Side-chain replacements in an antibody Fv against the ribonuclease VapC

Our target, bacterial ribonuclease VapC: MRLVLDTNIYIDFGQGKEEVVDLIAGQSTEVLLPVIVLGELFYGFQKGSKSADNETTFRRFVTELGVSIIDVDEEVARKYSLIYSALSAKGTPIPINDVWIAACCMSVGGTLLTRDRHFEHIEQIDKIILGQ

The starting heavy and light variable domains: VH: QVQLQQSDAELVKPGASVKISCKASGYFFFFYFMHWAKQKPEQGLEWIGYIYPFQGEIKYNEKFKGKATLTADKSSSTAYMQLNSLTSEDSAVYFCKRNYRGHWGQGTTLTVSS VL: DIQMTQSPASLSVSVGETVTITCRASENINGKLAWYQQKQGKSPQLLVYAASNLADGVPSRFSGSGSGTQYSLKINSLQSEDFGSYYCQHYISYTVTFGGGTRLEIK

The predicted pose of the binder on its target:
């Protein structure tokens, strides 16, 4: 399956959480990251004292798994509008970055791997929501 | 399919060192923890420690600090455990295992005999 | 460190009986518990993970249950191939502790 990861799933993978590693490294056929997730990760790396080590680890992850980056283009922006409109109509707002992440996932026909139940409100994407 | 192939049984004298290997196949060795356990005859299992190649992290059970040294070689997908200053108390079967609910190696029997 | 107390240490039972093996953790392990079967001269084999999930290929006569600090492995209608040793293992916080084991012998 084509797995799209959010920021917290990347962190869990780096910690070696077996359920996450099995899905990403053991079972997936393709691993993808929305560029929004990169922005969140790079911001987090800058705030920590180990920013160079964290970036090296991230680059190793990308190389070893053949990770593809999903850019935000016009197609993704159209998916964003569809998802945002549906959420507004239901009265179930979620953080804006999560709407962009879902739009990226929808645009590539991927399955979002997350622990965040906010994504339950987004019916337009396939998802695997892990327990805490 | 996942396989962990351990090196052959060893017969050694007290005071020597031994290095046991665990060659992994059928999965992404680099991204999984490799644990080691000890089992003396007719006794239970005792955790020695782990190595996590992706992060370069190694952790030992306090009982085995100084006794065991864990390493891994990514290019050969092989984990190693070196045991130092051997005594008869080190005579046991040693297992590698992938993560805490994964596959086990077949075991390596170590006999320390004077 | 989290300690695992497993009981009983041994059992002699007949084919067809139901067996329950228990494991108590010294602190809450949030269901991060596995059960292994080890036959004589062989490596341990995973039976149950996350307290209650059967591993692939494990017969349905095996079941795991429990939460917090108390966990059980139940074997319904024991078969002759079920003899051997059984171990619980926690895997919370990347460390591992095994229970002392249960030797299951067939009468």
């Amino acid at each position: 399956m084509r797995l799209v990861l959010d920021t917290n799933i990347y962190i869990d993978f780096g910690q070696g959480k077996e359920e996450v590693v099995d899905l990403i490294a053991g079972q997936s056929t393709e691993v993808l990251l929305p560029v929004i997730v990169l922005g969140e990760l790079f911001y987090g790396f800058q705030k920590g004292s180990k920013s160079a080590d964290n970036e090296t680890t991230f680059r190793r992850f990308v190389t070893e798994l053949g990770v593809s980056i999903i850019d935000v283009d016009e197609e993704v922006a159209r998916k964003y509008s569809l998802i945002y409109s549906a959420l507004s109509a239901k009265g179930t707002p979620i953080p804006i970055n999560d709407v962009w992440i879902a739009a990226c996932c929808m645009s590539v026909g991927g399955t979002l791997l997350t622990r965040d139940r906010h994504f339950e409100h987004i019916e337009q994407i396939d998802k695997i929501i892990l327990g805490q | 399919q996942v396989q962990l192939q351990q090196s052959d049984a060893e017969l050694v004298k007290p005071g020597a060192s031994v290095k046991i290997s665990c060659k992994a196949s059928g999965y992404f060795f680099f991204f999984y923890f490799m644990h080691w356990a000890k089992q003396k005859p007719e006794q239970g299992l005792e955790w020695i420690g782990y190595i996590y190649p992706f992060q370069g992290e190694i952790k030992y059970n306090e009982k085995f600090k100084g006794k065991a040294t864990l390493t891994a070689d990514k290019s050969s997908s092989t984990a190693y455990m070196q045991l130092n200053s051997l005594t008869s108390e080190d005579s046991a079967v040693y297992f590698c295992k992938r993560n805490y609910r994964g596959h086990w190696g077949q075991g390596t029997t170590l006999t320390v005999s004077s | 460190d989290i300690q695992m107390t497993q009981s009983p240490a041994s059992l002699s039972v007949s084919v067809g009986e139901t067996v329950t093996i228990t494991c108590r953790a010294s602190e809450n392990i949030n269901g991060k518990l596995a059960w292994y079967q080890q036959k004589q001269g062989k490596s341990p084999q995973l039976l149950v993970y996350a307290a209650s999930n059967l591993a692939d290929g494990v017969p349905s006569r095996f079941s795991g249950s429990g939460s917090g600090t108390q966990y059980s492995l139940k074997i319904n209608s024991l078969q002759s191939e079920d003899f051997g040793s059984y171990y619980c293992q926690h895997y919370i916080s990347y460390t591992v502790t095994f229970g002392g084991g249960t030797r299951l012998e067939i009468k």

Residues are numbered sequentially along each chain, not by an antibody convention. Every structure and every effect on binding described here was computed, not measured.

The site on VapC was largely helical. It offered hydrophobic side chains at Phe13, Val21, Ala25, Phe61 and Leu65, accessible backbone from Gly14 to Gly16, and charges including Glu18, Asp22, Arg60 and Glu64. Each mutant was made from, and compared with, the best design up to that point, which we will call the baseline.

Mutant 1. Versus the starting baseline, heavy-chain Phe33 to Glu with Asn99 to Ile was predicted to bind far worse. Phe33, in CDR-H1, had rested on target Gly16, and Asn99, in CDR-H3, on target Glu18. Neither new residue held a steady contact, and heavy-chain Tyr52 lost its hydrogen bonds to the target backbone. A glycine offers a flat surface that probably suits a ring better than a carboxylate, though either replacement could have been responsible.

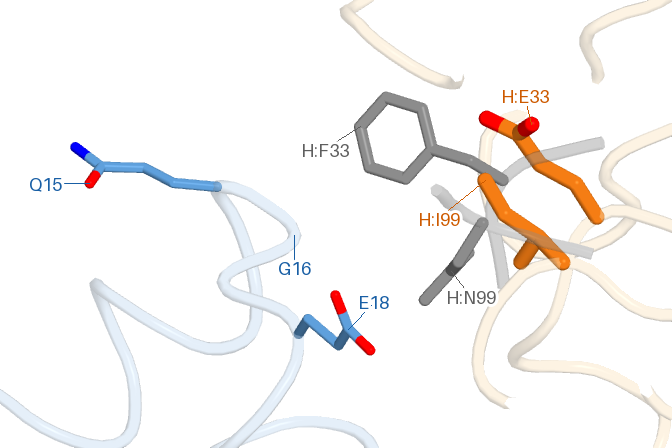
Heavy-chain Phe33 to Glu and Asn99 to Ile near target Gln15, Gly16 and Glu18, with old side chains gray, new ones orange and target residues blue. Only one of the repeated predictions is pictured each time, with dashes for its possible hydrogen bonds; a bond that most other predictions lack is treated as absent in the text.

Mutant 2. Heavy-chain Phe30 to Ile with Gly56 to Asp produced tighter predicted binding. The smaller Ile30 kept the contact with target Glu64 but left Arg60, which formed a salt bridge with Asp56 in CDR-H2, where glycine had made no steady contact. Heavy-chain Lys74, in the framework, lost its bridge to Glu64 and lay near the like-charged Arg60. Despite that, the pair came out ahead and became the baseline.

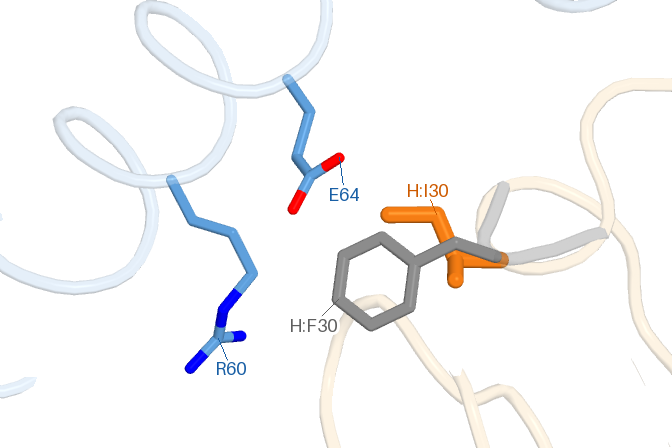
Heavy-chain Phe30 to Ile beside target Arg60 and Glu64.

Mutant 3. Heavy-chain Phe31 to Trp with Phe54 to Lys brought a large loss in computed affinity. Phe31 had lain against target Phe13, Ala25, Glu64 and Leu65, and Phe54 against Phe13, Gly14, Thr57, Arg60 and Phe61. The mutant could not be placed reliably on the target. Extra bulk, or a positive charge in a hydrophobic patch beside an arginine, may have been the problem.

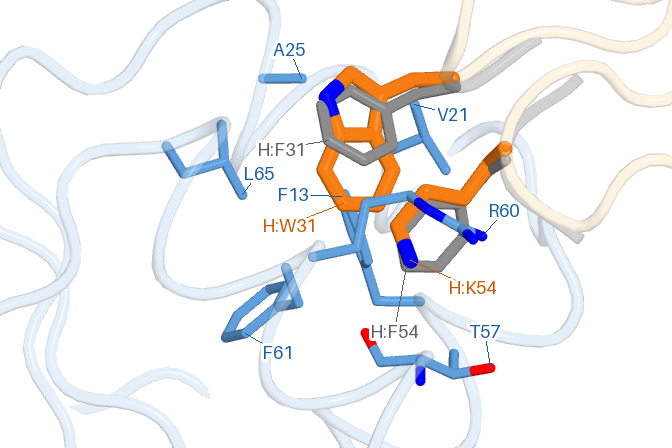
Heavy-chain Phe31 to Trp and Phe54 to Lys, laid onto the baseline's pose, among target Phe13, Ala25, Arg60, Phe61 and Leu65.

Mutant 4. With heavy-chain Phe28 to Tyr and Tyr32 to Phe, the modelled grip on the target was worse. In effect, a hydroxyl moved from one CDR-H1 ring to another. Tyr28 kept target Ala25 and Leu65 but lost Glu64, while Phe32 touched Val21 and Ala25 but could not hydrogen-bond to Asp22. The bridge from heavy-chain Asp56 to target Arg60 also disappeared.

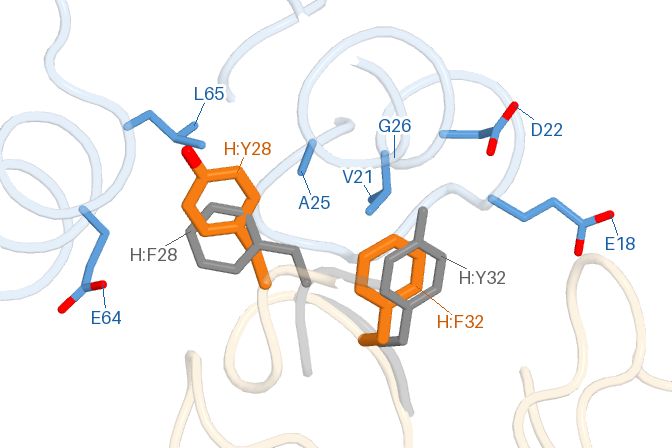
Heavy-chain Phe28 to Tyr and Tyr32 to Phe near target Val21, Asp22, Ala25, Glu64 and Leu65.

Mutant 5. Heavy-chain Pro53 to Leu with light-chain Lys32 to Glu was a predicted improvement, and became the baseline. Neither original residue had a steady target contact. Leu53 only grazed target Arg60, and Glu32 found no consistent partner, although heavy-chain Lys74 recovered its bridge to target Glu64. The contacts did not really explain the gain.

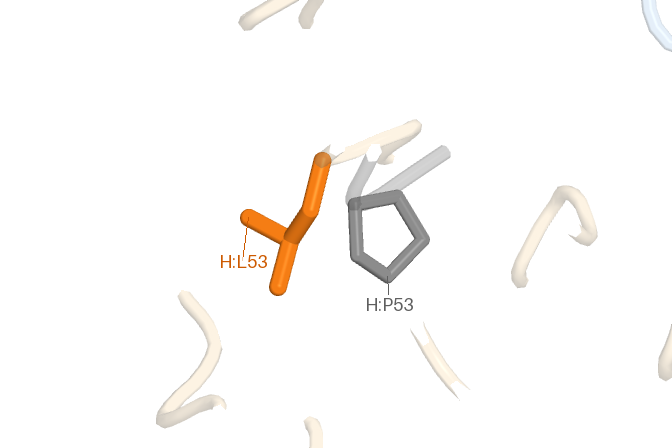
Heavy-chain Pro53 to Leu, with no target residue close enough to be drawn.

Mutant 6. By the model's account, heavy-chain Tyr32 to Phe, on its own, likely diminished binding a great deal. The ring still lay on target Val21 and now touched Asp22 and Ala25, but the hydrogen bond to Asp22 was gone. So was a salt bridge from heavy-chain Arg98 to target Glu18. Since only a hydroxyl had been removed, we can infer that it helped anchor the binder against these acidic residues.

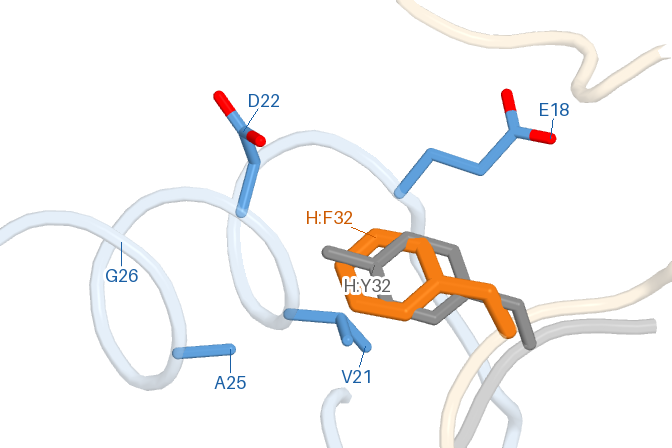
Heavy-chain Tyr32 to Phe near target Glu18, Val21, Asp22 and Ala25.

Mutant 7. Compared with the baseline, heavy-chain Tyr32 to Asp with Asn99 to Leu was expected to bind far worse. No dependable pose emerged. The old residues had met target Val21, Asp22 and Glu18, so an added acid and a purely nonpolar side chain both looked ill suited to that negative surface.

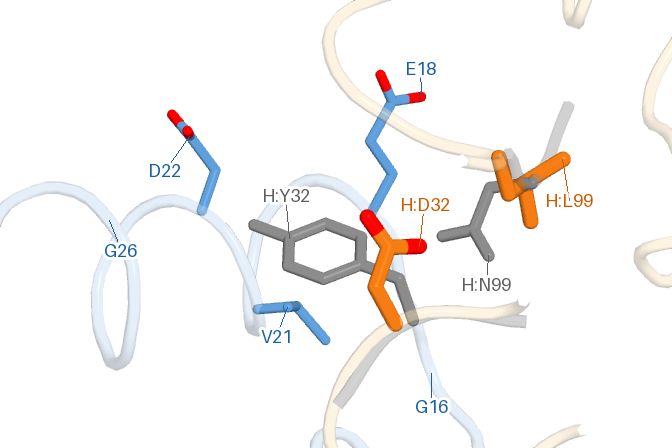
Heavy-chain Tyr32 to Asp and Asn99 to Leu, with target Glu18, Val21 and Asp22.

Mutant 8. Heavy-chain Phe33 to Asp with light-chain Ser93 to Asp gave much weaker predicted binding. Phe33 had covered target Gln15 and Gly16, and aspartate held on to neither. Light-chain position 93 had no steady contact before or after. As in mutant 1, suspicion fell on trading the ring for an acid, though that change was never tested alone.

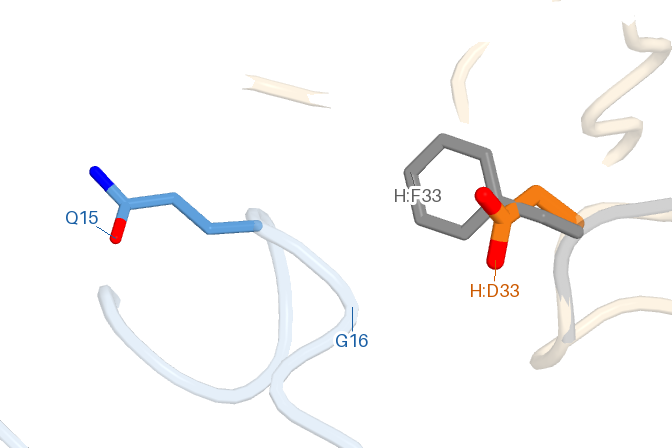
Heavy-chain Phe33 to Asp beside target Gln15 and Gly16.

Mutant 9. For heavy-chain Tyr32 to Lys with Asn99 to His, the calculation showed a loss in affinity. Lys32 kept the contact with target Val21 and formed a salt bridge with Asp22, while His99 merely brushed Glu18. So a complementary charge was not enough. Perhaps the flexible lysine was a poor substitute for a rigid ring, or perhaps histidine fitted badly.

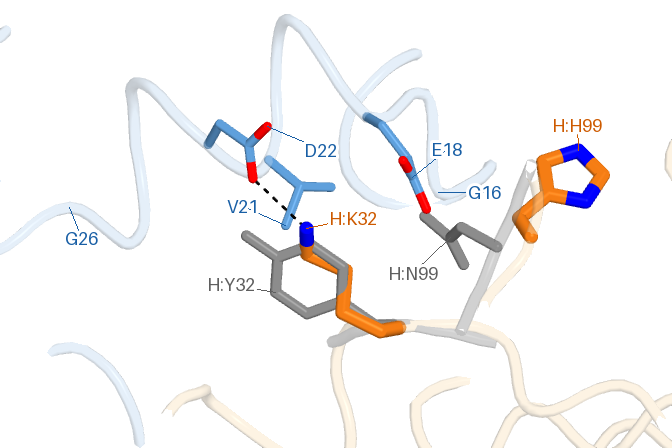
Heavy-chain Tyr32 to Lys and Asn99 to His near target Glu18, Val21 and Asp22.

Mutant 10. With heavy-chain Tyr52 to Ile and light-chain Tyr94 to Phe, the binder was predicted to hold the target far less well. Tyr52 had hydrogen-bonded to the backbone of target Phe13, Gly14 and Gly16; isoleucine, shorter and lacking a hydroxyl, made no steady contact. Phe94, in CDR-L3, still leaned on target Gln15 but lost the bond to its backbone. Both replacements removed a partner for backbone polar groups, a plausible source of the loss.

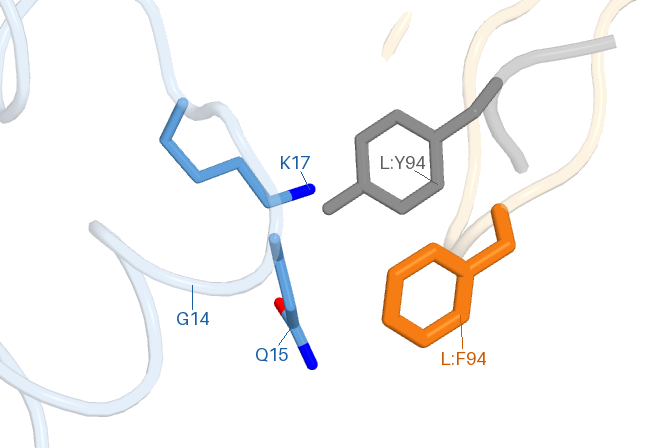
Light-chain Tyr94 to Phe near target Gly14, Gln15 and Lys17.

Mutant 11. Heavy-chain Arg101 to Tyr came out as a computed improvement, and became the baseline. Arg101 had bridged to target Asp22 in the starting design, but by now it only lay against Glu18, as did the new tyrosine. What changed was next door: heavy-chain Asn99 bonded to the backbone of target Gly16, and heavy-chain Tyr100 left Glu18 to rest on Gly16 and bond to the backbone of Gln15. The replacement seems to have helped by reseating CDR-H3.

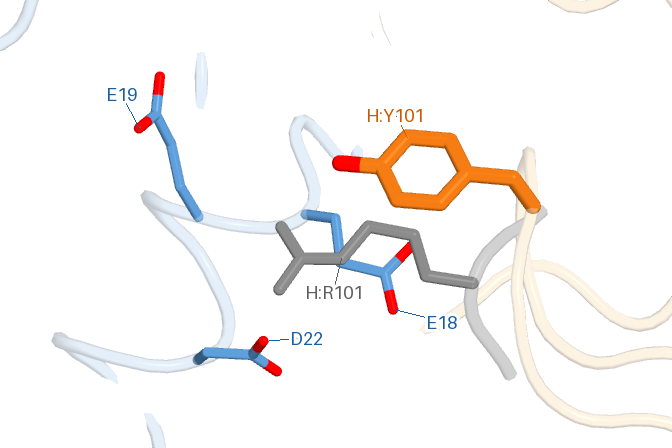
Heavy-chain Arg101 to Tyr near target Glu18, Glu19 and Asp22.

Mutant 12. According to the model, heavy-chain Phe28 to Tyr with Arg98 to Tyr likely weakened binding. Tyr28 kept target Ala25 and Leu65 and gained hydrogen bonds to Glu64. But where Arg98 had formed salt bridges with target Glu18 and Asp22, Tyr98 only touched and hydrogen-bonded to Glu18. The new bonds may not have repaid the lost charge, although Tyr28 had also featured in the weaker mutant 4.

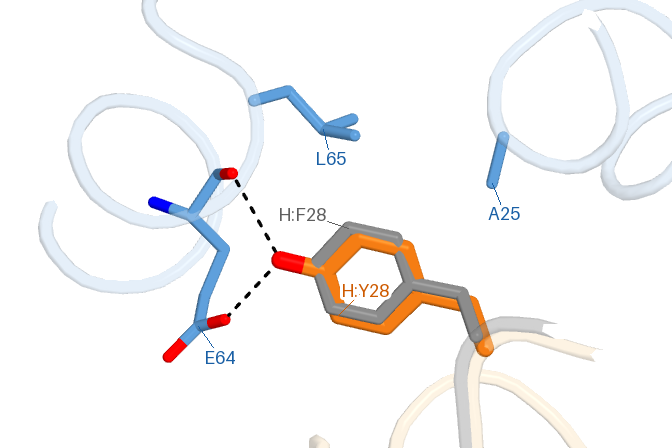
Heavy-chain Phe28 to Tyr beside target Ala25, Glu64 and Leu65.

Mutant 13. Against the baseline, light-chain Tyr94 to Gly was predicted to bind about equally well. The packing and hydrogen bond with target Gln15 both vanished, at no evident cost. Looking back, this suggested that heavy-chain Tyr52 was the more important loss in mutant 10.

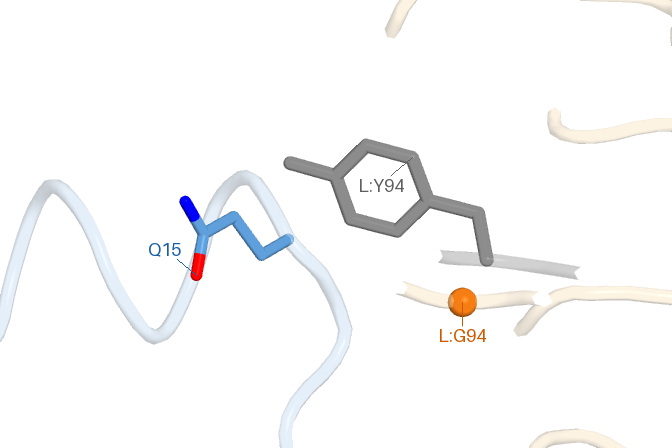
Light-chain Tyr94 to Gly beside target Gln15.

Mutant 14. Heavy-chain Phe28 to Leu with Tyr100 to Ile resulted in much weaker modelled binding. Leu28 reached target Ala25 but no longer Glu64 or Leu65. Ile100 lost both Gln15 and Gly16, and neighbouring Asn99 lost its bond to the target backbone. These smaller aliphatic side chains apparently lacked the reach of the rings, though we cannot say which mattered more.

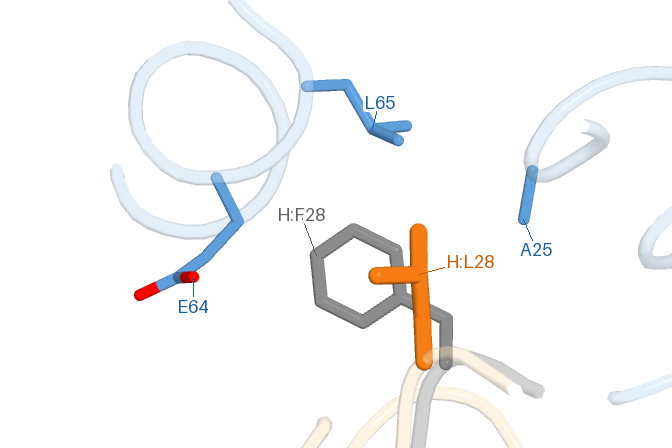
Heavy-chain Phe28 to Leu near target Ala25, Glu64 and Leu65.

Mutant 15. Heavy-chain Asp56 to Thr left predicted affinity essentially unchanged, so Asp56 stayed. The salt bridge with target Arg60 dwindled to a glancing contact, and heavy-chain Gln55 lost its hydrogen bond to target Thr57. That bridge was therefore dispensable here, a warning against crediting it for the gain in mutant 2.

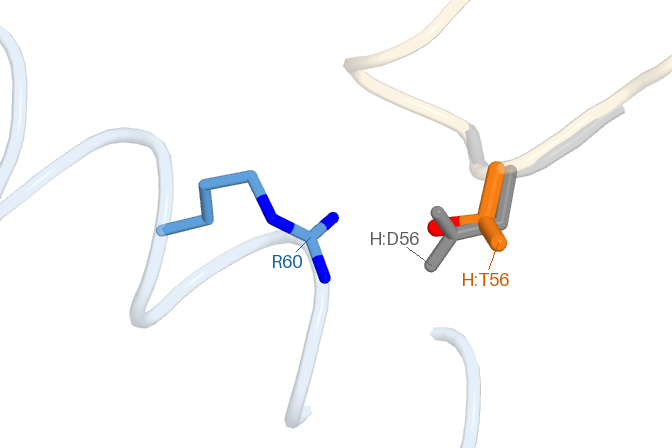
Heavy-chain Asp56 to Thr beside target Arg60.

Mutant 16. With heavy-chain Arg98 to Lys, the expected grip was about the same, and arginine was retained. Lysine kept the salt bridge with target Glu18 but not the one with Asp22. Taken with mutant 12, this suggested that a positive charge mattered more than reaching both acids.

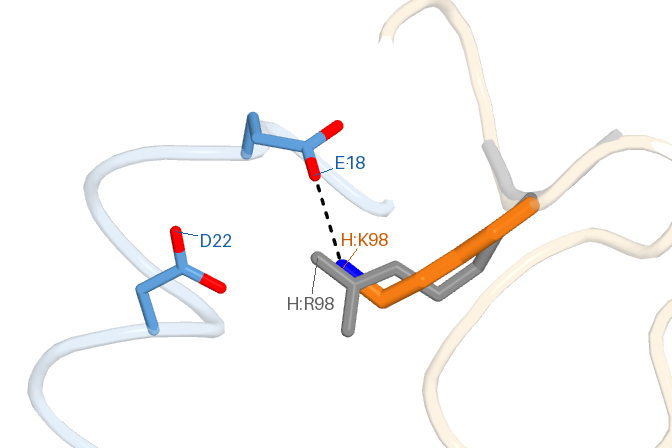
Heavy-chain Arg98 to Lys near target Glu18 and Asp22.

Mutant 17. Heavy-chain Phe31 to Asp with Phe54 to Leu was a major predicted setback, with no trustworthy pose. The two rings had covered the patch around target Phe13, Phe61 and Leu65. Aspartate would bring a charge to that surface, close to target Glu64, and leucine would cover less of it. As in mutant 3, the two effects could not be separated.

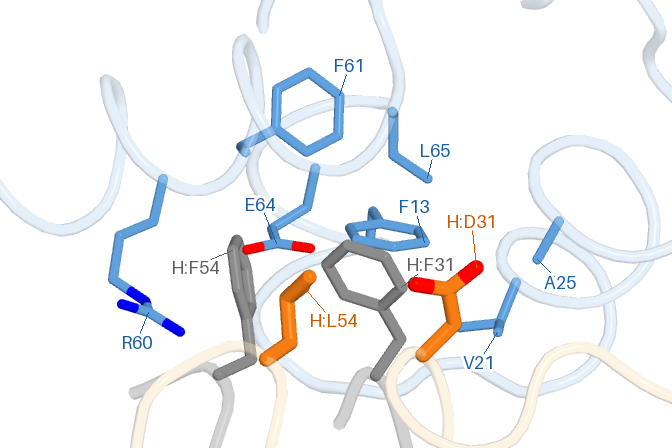
Heavy-chain Phe31 to Asp and Phe54 to Leu, with target Phe13, Phe61, Glu64 and Leu65.

The best design overall, then, was mutant 11: VH: QVQLQQSDAELVKPGASVKISCKASGYFFIFYFMHWAKQKPEQGLEWIGYIYLFQDEIKYNEKFKGKATLTADKSSSTAYMQLNSLTSEDSAVYFCKRNYYGHWGQGTTLTVSS VL: DIQMTQSPASLSVSVGETVTITCRASENINGELAWYQQKQGKSPQLLVYAASNLADGVPSRFSGSGSGTQYSLKINSLQSEDFGSYYCQHYISYTVTFGGGTRLEIK

It carried heavy-chain Phe30 to Ile, Pro53 to Leu, Gly56 to Asp and Arg101 to Tyr, plus light-chain Lys32 to Glu. It was predicted to bind far better than the start, with a confidently modelled interface in which light-chain Glu32 now bridged to target Lys17.

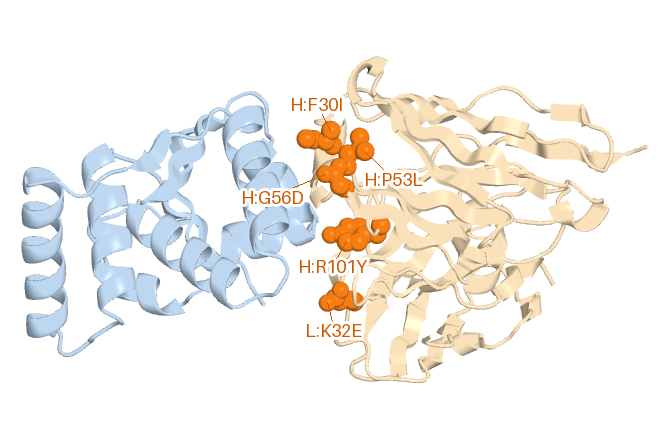
The whole final complex, with the target pale blue, the binder pale orange and side chains that differ from the start as orange spheres.

So what did this target want? The predictions favored heavy-chain phenylalanines at 28, 31 and 54 over the surface formed by target Phe13, Ala25, Phe61 and Leu65, and another at 33 over Gln15 and Gly16. They favored heavy-chain Tyr52, Asn99 and Tyr100 for bonding to the target backbone from Phe13 to Gly16, with Tyr101 alongside. Much of that evidence came from paired replacements. The clearest single requirement was heavy-chain Tyr32, with its ring on target Val21 and its hydroxyl on Asp22. A positive side chain at heavy-chain 98 appeared to suit target Glu18, while heavy-chain 56 and light-chain 94 tolerated change.

The predictions argued against acids at heavy-chain 31, 32 or 33, against shrinking the contacting rings at 28, 52, 54 and 100, and above all against giving up the hydroxyl of Tyr32.